# Side-chain substitutions in a nanobody designed against a response regulator domain

The starting design was a 125-residue nanobody directed at a response regulatory domain-containing protein from Acidobacteriota. All structures and effects reported here came from computational prediction, not measurement.

Target sequence: MKPLNVVIAQRECKTAETLARDLQNHFKMIAVARDLEEMRRTVPKHRADVAIIDLEAASLIEVDQLRREYPELTIVCTHRLADEGMWQAALSSGAQDCCHPSDVRSIVLAASRTQVMSRTTAA

Starting nanobody: QVQLQESGGGLVQPGGSLRLSCAASGLTISNYNMGWFRQAPGKEREFVAMIRSIDGSTDYADSVKGRFTISRDNGKNTVYLQMDSLKPEDTAVYYCAASRIYIDGGASPELYGSWGQGTQVTVSS

Here is the predicted structure of the unmutated complex.
Amino acid sequence: MKPLNVVIAQRECKTAETLARDLQNHFKMIAVARDLEEMRRTVPKHRADVAIIDLEAASLIEVDQLRREYPELTIVCTHRLADEGMWQAALSSGAQDCCHPSDVRSIVLAASRTQVMSRTTAA
Amino acid sequence: QVQLQESGGGLVQPGGSLRLSCAASGLTISNYNMGWFRQAPGKEREFVAMIRSIDGSTDYADSVKGRFTISRDNGKNTVYLQMDSLKPEDTAVYYCAASRIYIDGGASPELYGSWGQGTQVTVSS
Repeated sequence: MKPLNVVIAQRECKTAETLARDLQNHFKMIAVARDLEEMRRTVPKHRADVAIIDLEAASLIEVDQLRREYPELTIVCTHRLADEGMWQAALSSGAQDCCHPSDVRSIVLAASRTQVMSRTTAA
Repeated sequence: QVQLQESGGGLVQPGGSLRLSCAASGLTISNYNMGWFRQAPGKEREFVAMIRSIDGSTDYADSVKGRFTISRDNGKNTVYLQMDSLKPEDTAVYYCAASRIYIDGGASPELYGSWGQGTQVTVSS
């Protein structure tokens, strides 16, 4: 179990519950938000270390904004079509990775990795 | 070993009040989201109330809002459910539960990893 607080942004209720249940033994605390607006309130409320953001619930522009607002927050994106193009777009927006929402192992690994340095501040 | 022990159930007339207690051992309740669920005969277990570990904020099922109040005493490691204005529809076994997962509304029992044995509440004339 990692000592990390995780927030999940997922619009589809059943999917969110399944993911939260599958993640609960890996992390300290898990909160679920319906969309990114709720996520923004939830991040400080739960002292979140990680945000797992489904790209059907939020745009990559919103991901970038959240990353800039919370520089120490690790962001992992999910998408049903987590192909190379979607992966590259997510990384360009400041996410650590982009995984299929059912790929629990990849999500845990991405959420647990040391945060990648910002593209603009790498020395 | 984690144990949750409910008490305070009983028989009460409609309009009456009861206070349920949930004493915890093997976990510190301030580190968990604590909830109350209930199950009537032949029905699925349903959410009643929760209190969030981080900030002590609460959520309630619509059917009990304004009548039920969840609270906790971290010093006694105990969670309470004050039930006022009881109705026959509130008749059920009431369960205390603990979780590391918060979902708005707190509705799904499968998100709770620790459960008590339950206490019967009966509201009848």

Residues were numbered sequentially, not by an antibody scheme. The nanobody's CDR3 lay along a target strand, where binder Arg100 and Tyr102 made backbone hydrogen bonds to target Ile30, and Tyr102 also to Val32. Binder Ile101 and Leu111 rested on the target helix bearing Glu17 to Gln24. CDR1 touched target Met29, and CDR2 met target Lys45 and His46.

## p.Ile101Leu

Binder Ile101, which lay against target Ala20, Arg21 and Gln24, became leucine. Predicted binding dropped, and the starting design remained the incumbent. The candidate could not be placed reliably; since both residues are hydrophobic, their different branching probably mattered.

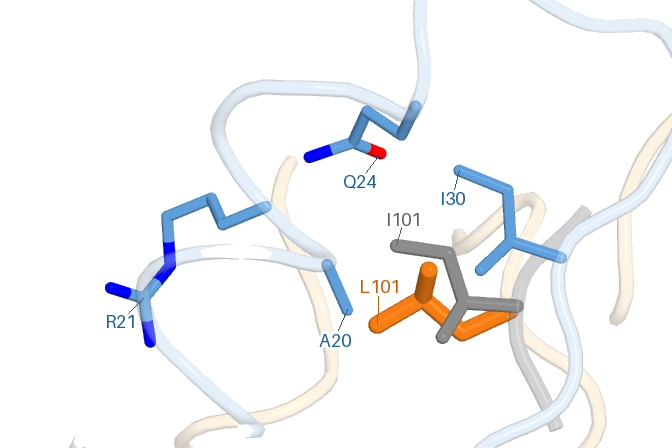
The p.Ile101Leu site, with the old side chain gray, the new one orange, and target Ala20, Arg21, Gln24 and Ile30 blue. Here and below, any dashes link polar atoms that lie close in one sampled model; the text counts only contacts that most of the models share.

## p.Asp104Ser

Serine replaced binder Asp104, which sat near the similarly charged target Glu38. Computed binding went up, and the candidate became the incumbent. Ser104 only grazed Glu38, while binder Arg52 lost its packing against target Lys45 and His46, and binder Tyr102 against His46. Relief of charge repulsion may have outweighed these losses.

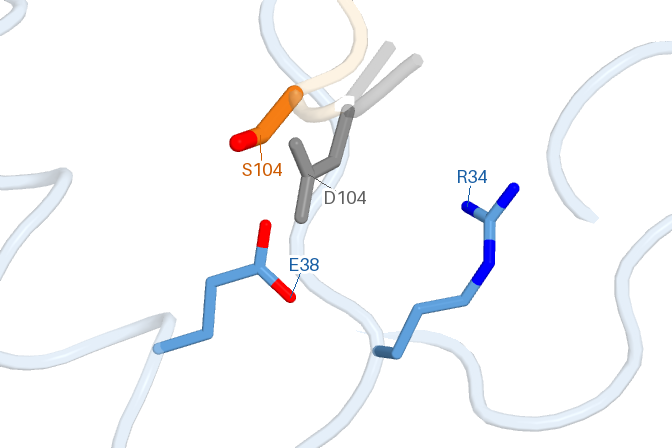
The p.Asp104Ser site with target Arg34 and Glu38.

## p.Gly105Asn

Binder Gly105, which had no persistent target contact, became asparagine. The candidate was expected to fall far short of the incumbent in binding. Its placement was uncertain, but the loop may need a backbone conformation that glycine adopts more easily.

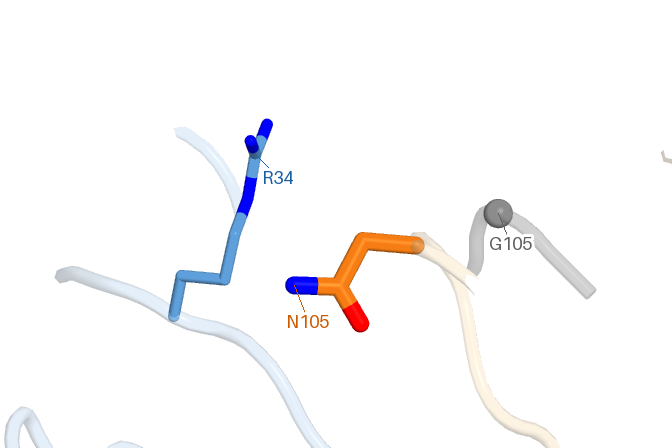
The p.Gly105Asn site with target Arg34.

## p.Ser30Arg, p.Ile103Leu and p.Ser104Asp

Of the binder residues replaced here, Ser30 lacked a regular partner, Ile103 leaned on target Val32, and Ser104 brushed target Glu38. The predicted effect was much weaker binding. No dependable pose emerged. Restoring Asp104 plausibly contributed, but its share could not be separated.

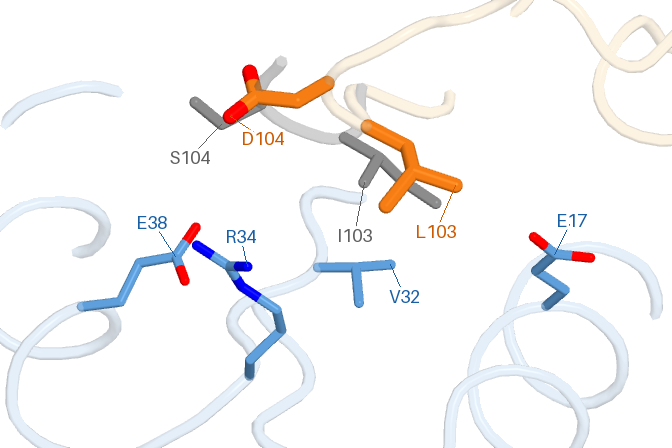
The p.Ile103Leu and p.Ser104Asp sites with target Glu17, Val32, Arg34 and Glu38.

## p.Ser104Arg

Arginine replaced binder Ser104, at the edge of target Glu38. Judged against the incumbent, the modelled hold was far looser. Arginine might have attracted the glutamate, but no reliable complex was obtained, and the contacts left the loss unexplained.

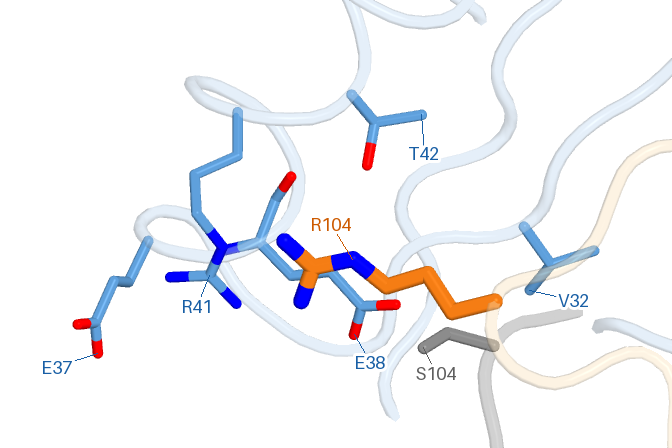
The p.Ser104Arg candidate laid onto the earlier design's pose, with target Val32, Glu37, Glu38, Arg41 and Thr42.

## p.Arg100Asn

Binder Arg100, lying across target Met1, Lys28 and Met29, became asparagine. Predicted binding stayed about level, so the incumbent was retained. Asn100 kept the backbone bond to target Ile30 and hydrogen-bonded to the backbone of Gln24, Phe27 and Lys28. Binder Ile54 and Tyr102 gained packing against target Lys45 and His46, respectively, and binder Arg52 no longer approached Lys45. These changes apparently just balanced the lost arginine packing.

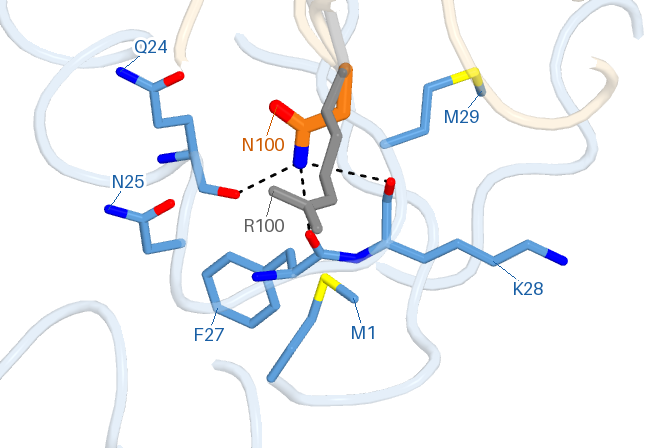
The p.Arg100Asn site with target Met1, Gln24, Phe27, Lys28 and Met29.

## p.Tyr102Phe

Binder Tyr102, whose backbone paired with target Ile30 and Val32, became phenylalanine. Computed binding went sharply down against the incumbent, and the pose was unresolved. The missing hydroxyl therefore seemed important, although the backbone contacts did not show why.

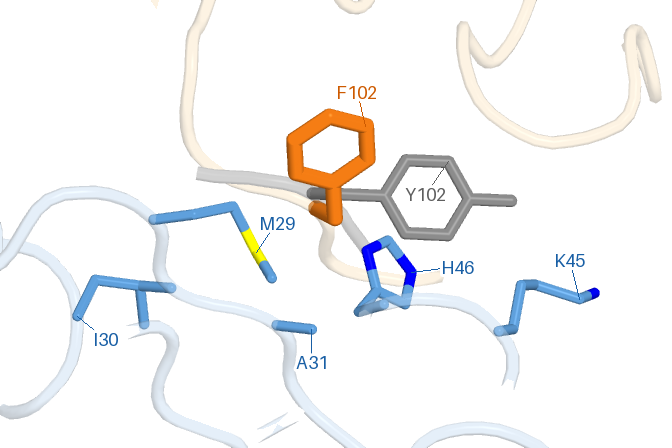
The p.Tyr102Phe site with target Met29, Ile30, Ala31, Lys45 and His46.

## p.Glu110Asn

Asparagine replaced binder Glu110, which formed a salt bridge with target Arg21 but also lay near the acidic Glu17. The candidate was expected to bind less well than the incumbent and had no trustworthy placement. Asparagine perhaps surrendered the salt bridge with too little in this loop to compensate.

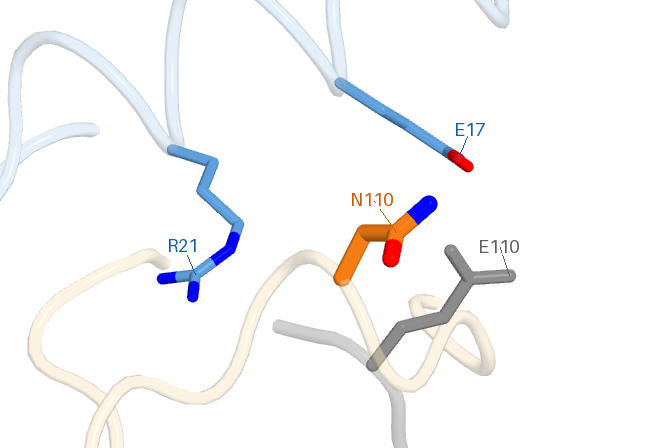
The p.Glu110Asn site with target Glu17 and Arg21.

## p.Arg100Asn, p.Ser108Pro and p.Glu110Ser

Before these substitutions, binder Arg100 covered target Met1, Lys28 and Met29, binder Ser108 skimmed target Glu17, and binder Glu110 sat by target Glu17 and Arg21. The predicted effect was stronger binding, and all three were carried forward.

Asn100 again bonded to the target backbone at Gln24, Phe27, Lys28 and Ile30, and it rested on Met29. Pro108 settled against Glu17, while Ser110 lightly touched Arg21 and Gln24. Since p.Arg100Asn alone had been neutral, the gain presumably required at least one of the other substitutions. Proline may have stiffened the loop and serine eased repulsion from Glu17, but neither was tested alone.

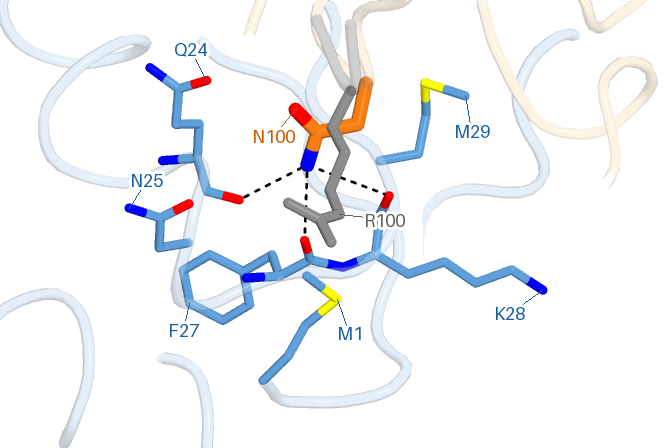
The p.Arg100Asn site in the combined candidate, with target Met1, Gln24, Phe27, Lys28 and Met29.

## p.Asn31Asp, p.Asn100Ile and p.Tyr102Asn

In the incumbent, binder Asn31 grazed target Met29, binder Asn100 bonded to the target backbone, and binder Tyr102 paired with the strand while contacting target Ala31 and His46. With all three replaced, the modelled hold was far looser and the pose indeterminate. Losing the amide at 100 or the ring at 102 could have been responsible, though no substitution was isolated.

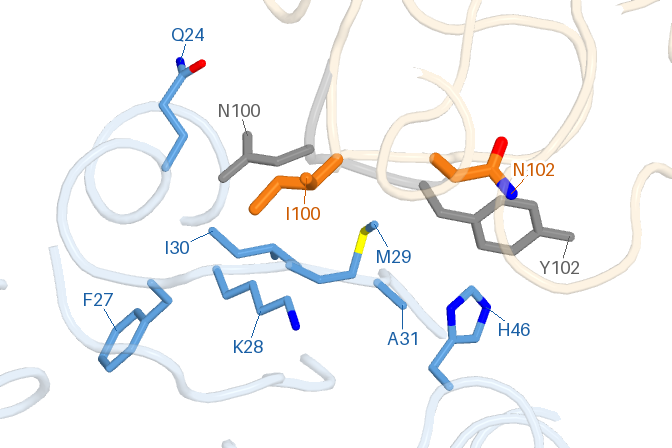
The p.Asn100Ile and p.Tyr102Asn sites laid onto the earlier design's pose, with target Gln24, Phe27 to Ala31, and His46.

## p.Leu111Asp

Binder Leu111, nestled against target Glu17 and Arg21, became aspartate. Predicted binding dropped steeply, with no credible arrangement of the complex. The substitution probably removed packing against the aliphatic stems of those side chains while bringing negative charge near Glu17.

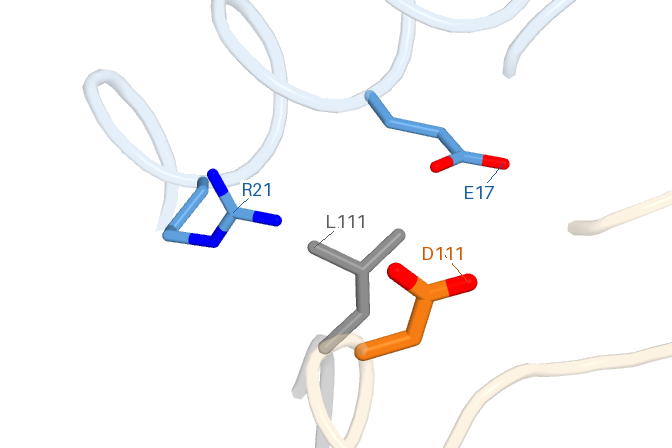
The p.Leu111Asp candidate laid onto the earlier design's pose, with target Glu17 and Arg21.

## p.Asn100Gly

Glycine replaced binder Asn100, which bonded to the backbone of target Gln24, Phe27, Lys28 and Ile30. Computed binding was far down against the incumbent, and new contacts could not be assigned. Loss of the side-chain hydrogen bonds and added flexibility were both likely causes.

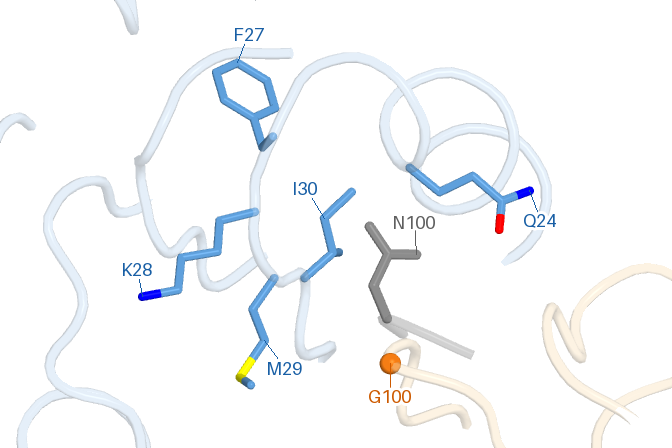
The p.Asn100Gly site with target Gln24 and Phe27 to Ile30.

## p.Ile54Asn, p.Asp55Tyr and p.Ile101Trp

Binder Ile54 had contacted target Lys45 and His46, binder Asp55 had formed a salt bridge with Lys45, and binder Ile101 had fitted against target Ala20, Gln24 and Ile30. The candidate was expected to bind far less well than the incumbent, and its orientation was uncertain. Tryptophan may have been too bulky, but lost CDR2 contacts could equally have contributed.

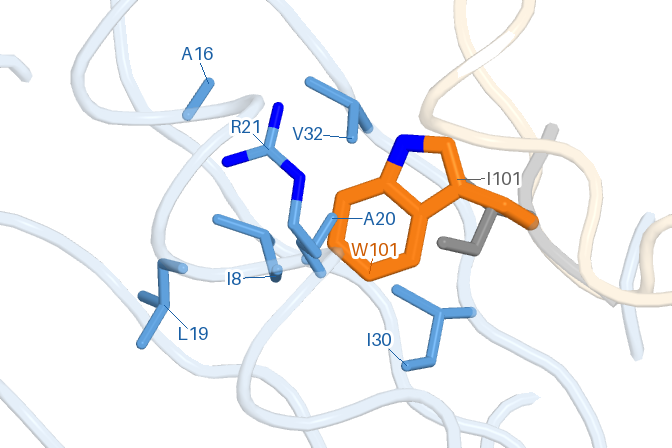
The p.Ile101Trp site laid onto the earlier design's pose, with target residues including Ala20, Arg21, Ile30 and Val32.

## p.Leu111Gly

Binder Leu111, still against target Glu17 and Arg21, became glycine. The predicted effect was much weaker binding, without a settled pose. Because glycine adds no charge, lost leucine packing was the simplest explanation shared with p.Leu111Asp.

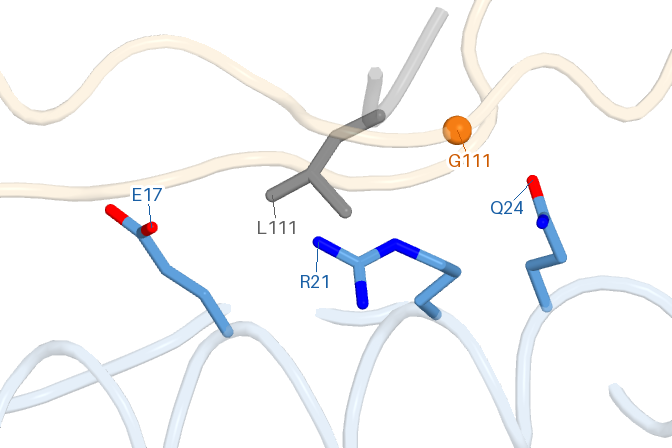
The p.Leu111Gly site with target Glu17, Arg21 and Gln24.

## p.Ser104Arg alongside Asn100, Pro108 and Ser110

Binder Ser104, in marginal contact with target Glu38, was again changed to arginine. The modelled hold was firmer than the incumbent's, and the substitution was kept. Arg104 lay near target Arg34 and Arg41, like charges that did not explain the gain. The contrast with the earlier candidate suggested that this position depended on the rest of CDR3.

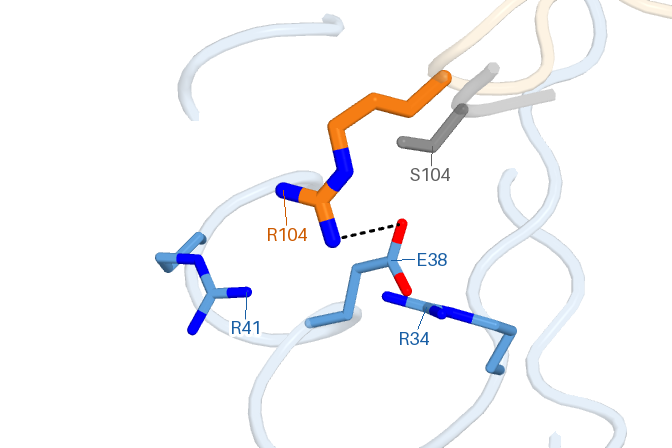
The p.Ser104Arg site with target Arg34, Glu38 and Arg41.

## p.Ile54Tyr, p.Ser99Thr and p.Ser110Glu

Binder Ile54 had rested on target His46, while binder Ser99 and Ser110 had just reached target Gln24 and Arg21, respectively. With these substitutions, predicted binding fell steeply and the complex was poorly defined. Added bulk or renewed repulsion from target Glu17 were possible causes that could not be distinguished.

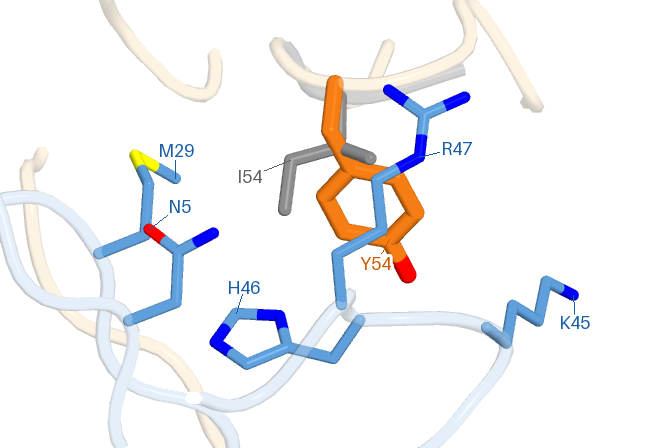
The p.Ile54Tyr site laid onto the earlier design's pose, with target Asn5, Met29, Lys45, His46 and Arg47.

## p.Asn31Phe, p.Ser53Ile and p.Ile103Val

Binder Asn31 and Ser53 had both brushed target Met29, and binder Ile103 had lain against target Val32. Computed binding went far down against the incumbent, leaving no reliable pose. Crowding near Met29 or reduced packing against Val32 may have been involved.

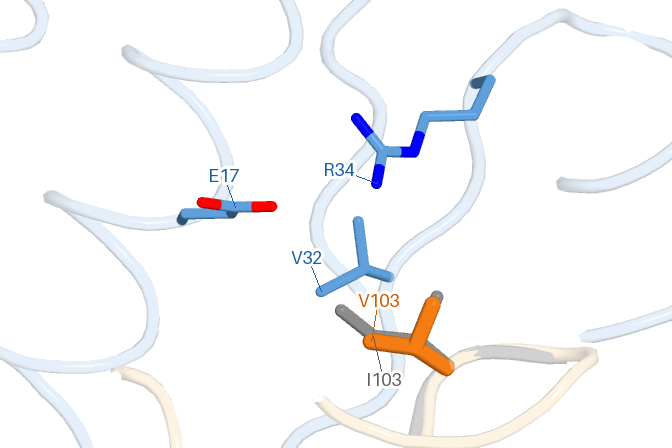
The p.Ile103Val site with target Glu17, Val32 and Arg34.

## The design carrying p.Arg100Asn, p.Asp104Arg, p.Ser108Pro and p.Glu110Ser

The best design overall differed from the start by these four CDR3 substitutions. It was predicted to bind far better, and its interface was modelled with moderate confidence.

Final nanobody: QVQLQESGGGLVQPGGSLRLSCAASGLTISNYNMGWFRQAPGKEREFVAMIRSIDGSTDYADSVKGRFTISRDNGKNTVYLQMDSLKPEDTAVYYCAASNIYIRGGAPPSLYGSWGQGTQVTVSS

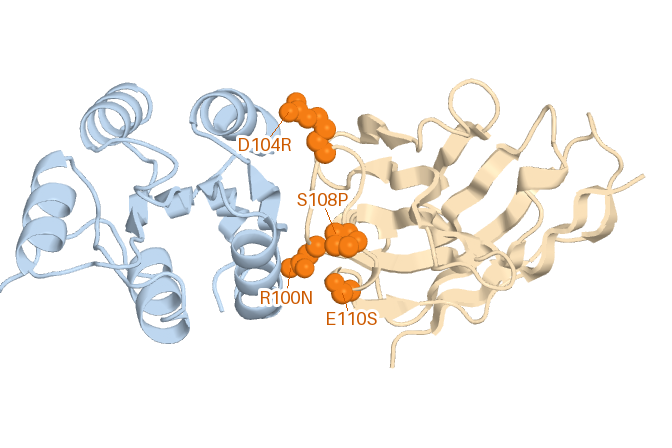
The final complex, with the target pale blue, the binder pale orange, and side chains differing from the start as orange spheres.

The predictions favored a CDR3 that paired its backbone with target Ile30 and Val32 through binder positions 100 and 102. Tyrosine was preferred at 102, even over phenylalanine. At 100, asparagine reaching the target backbone served about as well as arginine, whereas glycine did not. Aliphatic binder residues flanked this pairing: Ile101 against target Ala20, Gln24 and Ile30, Ile103 against target Val32, and Leu111 against target Glu17 and Arg21. In CDR2, Arg52 and Ile54 engaged target His46.

The predictions also favored retaining binder Gly105 and combining Pro108 and Ser110 with Asn100. At 104, serine was preferred to aspartate, and arginine helped only once that combination was present. They argued against reshaping Ile101, stripping or charging Leu111, and assuming that a substitution would behave alike in different versions of the loop.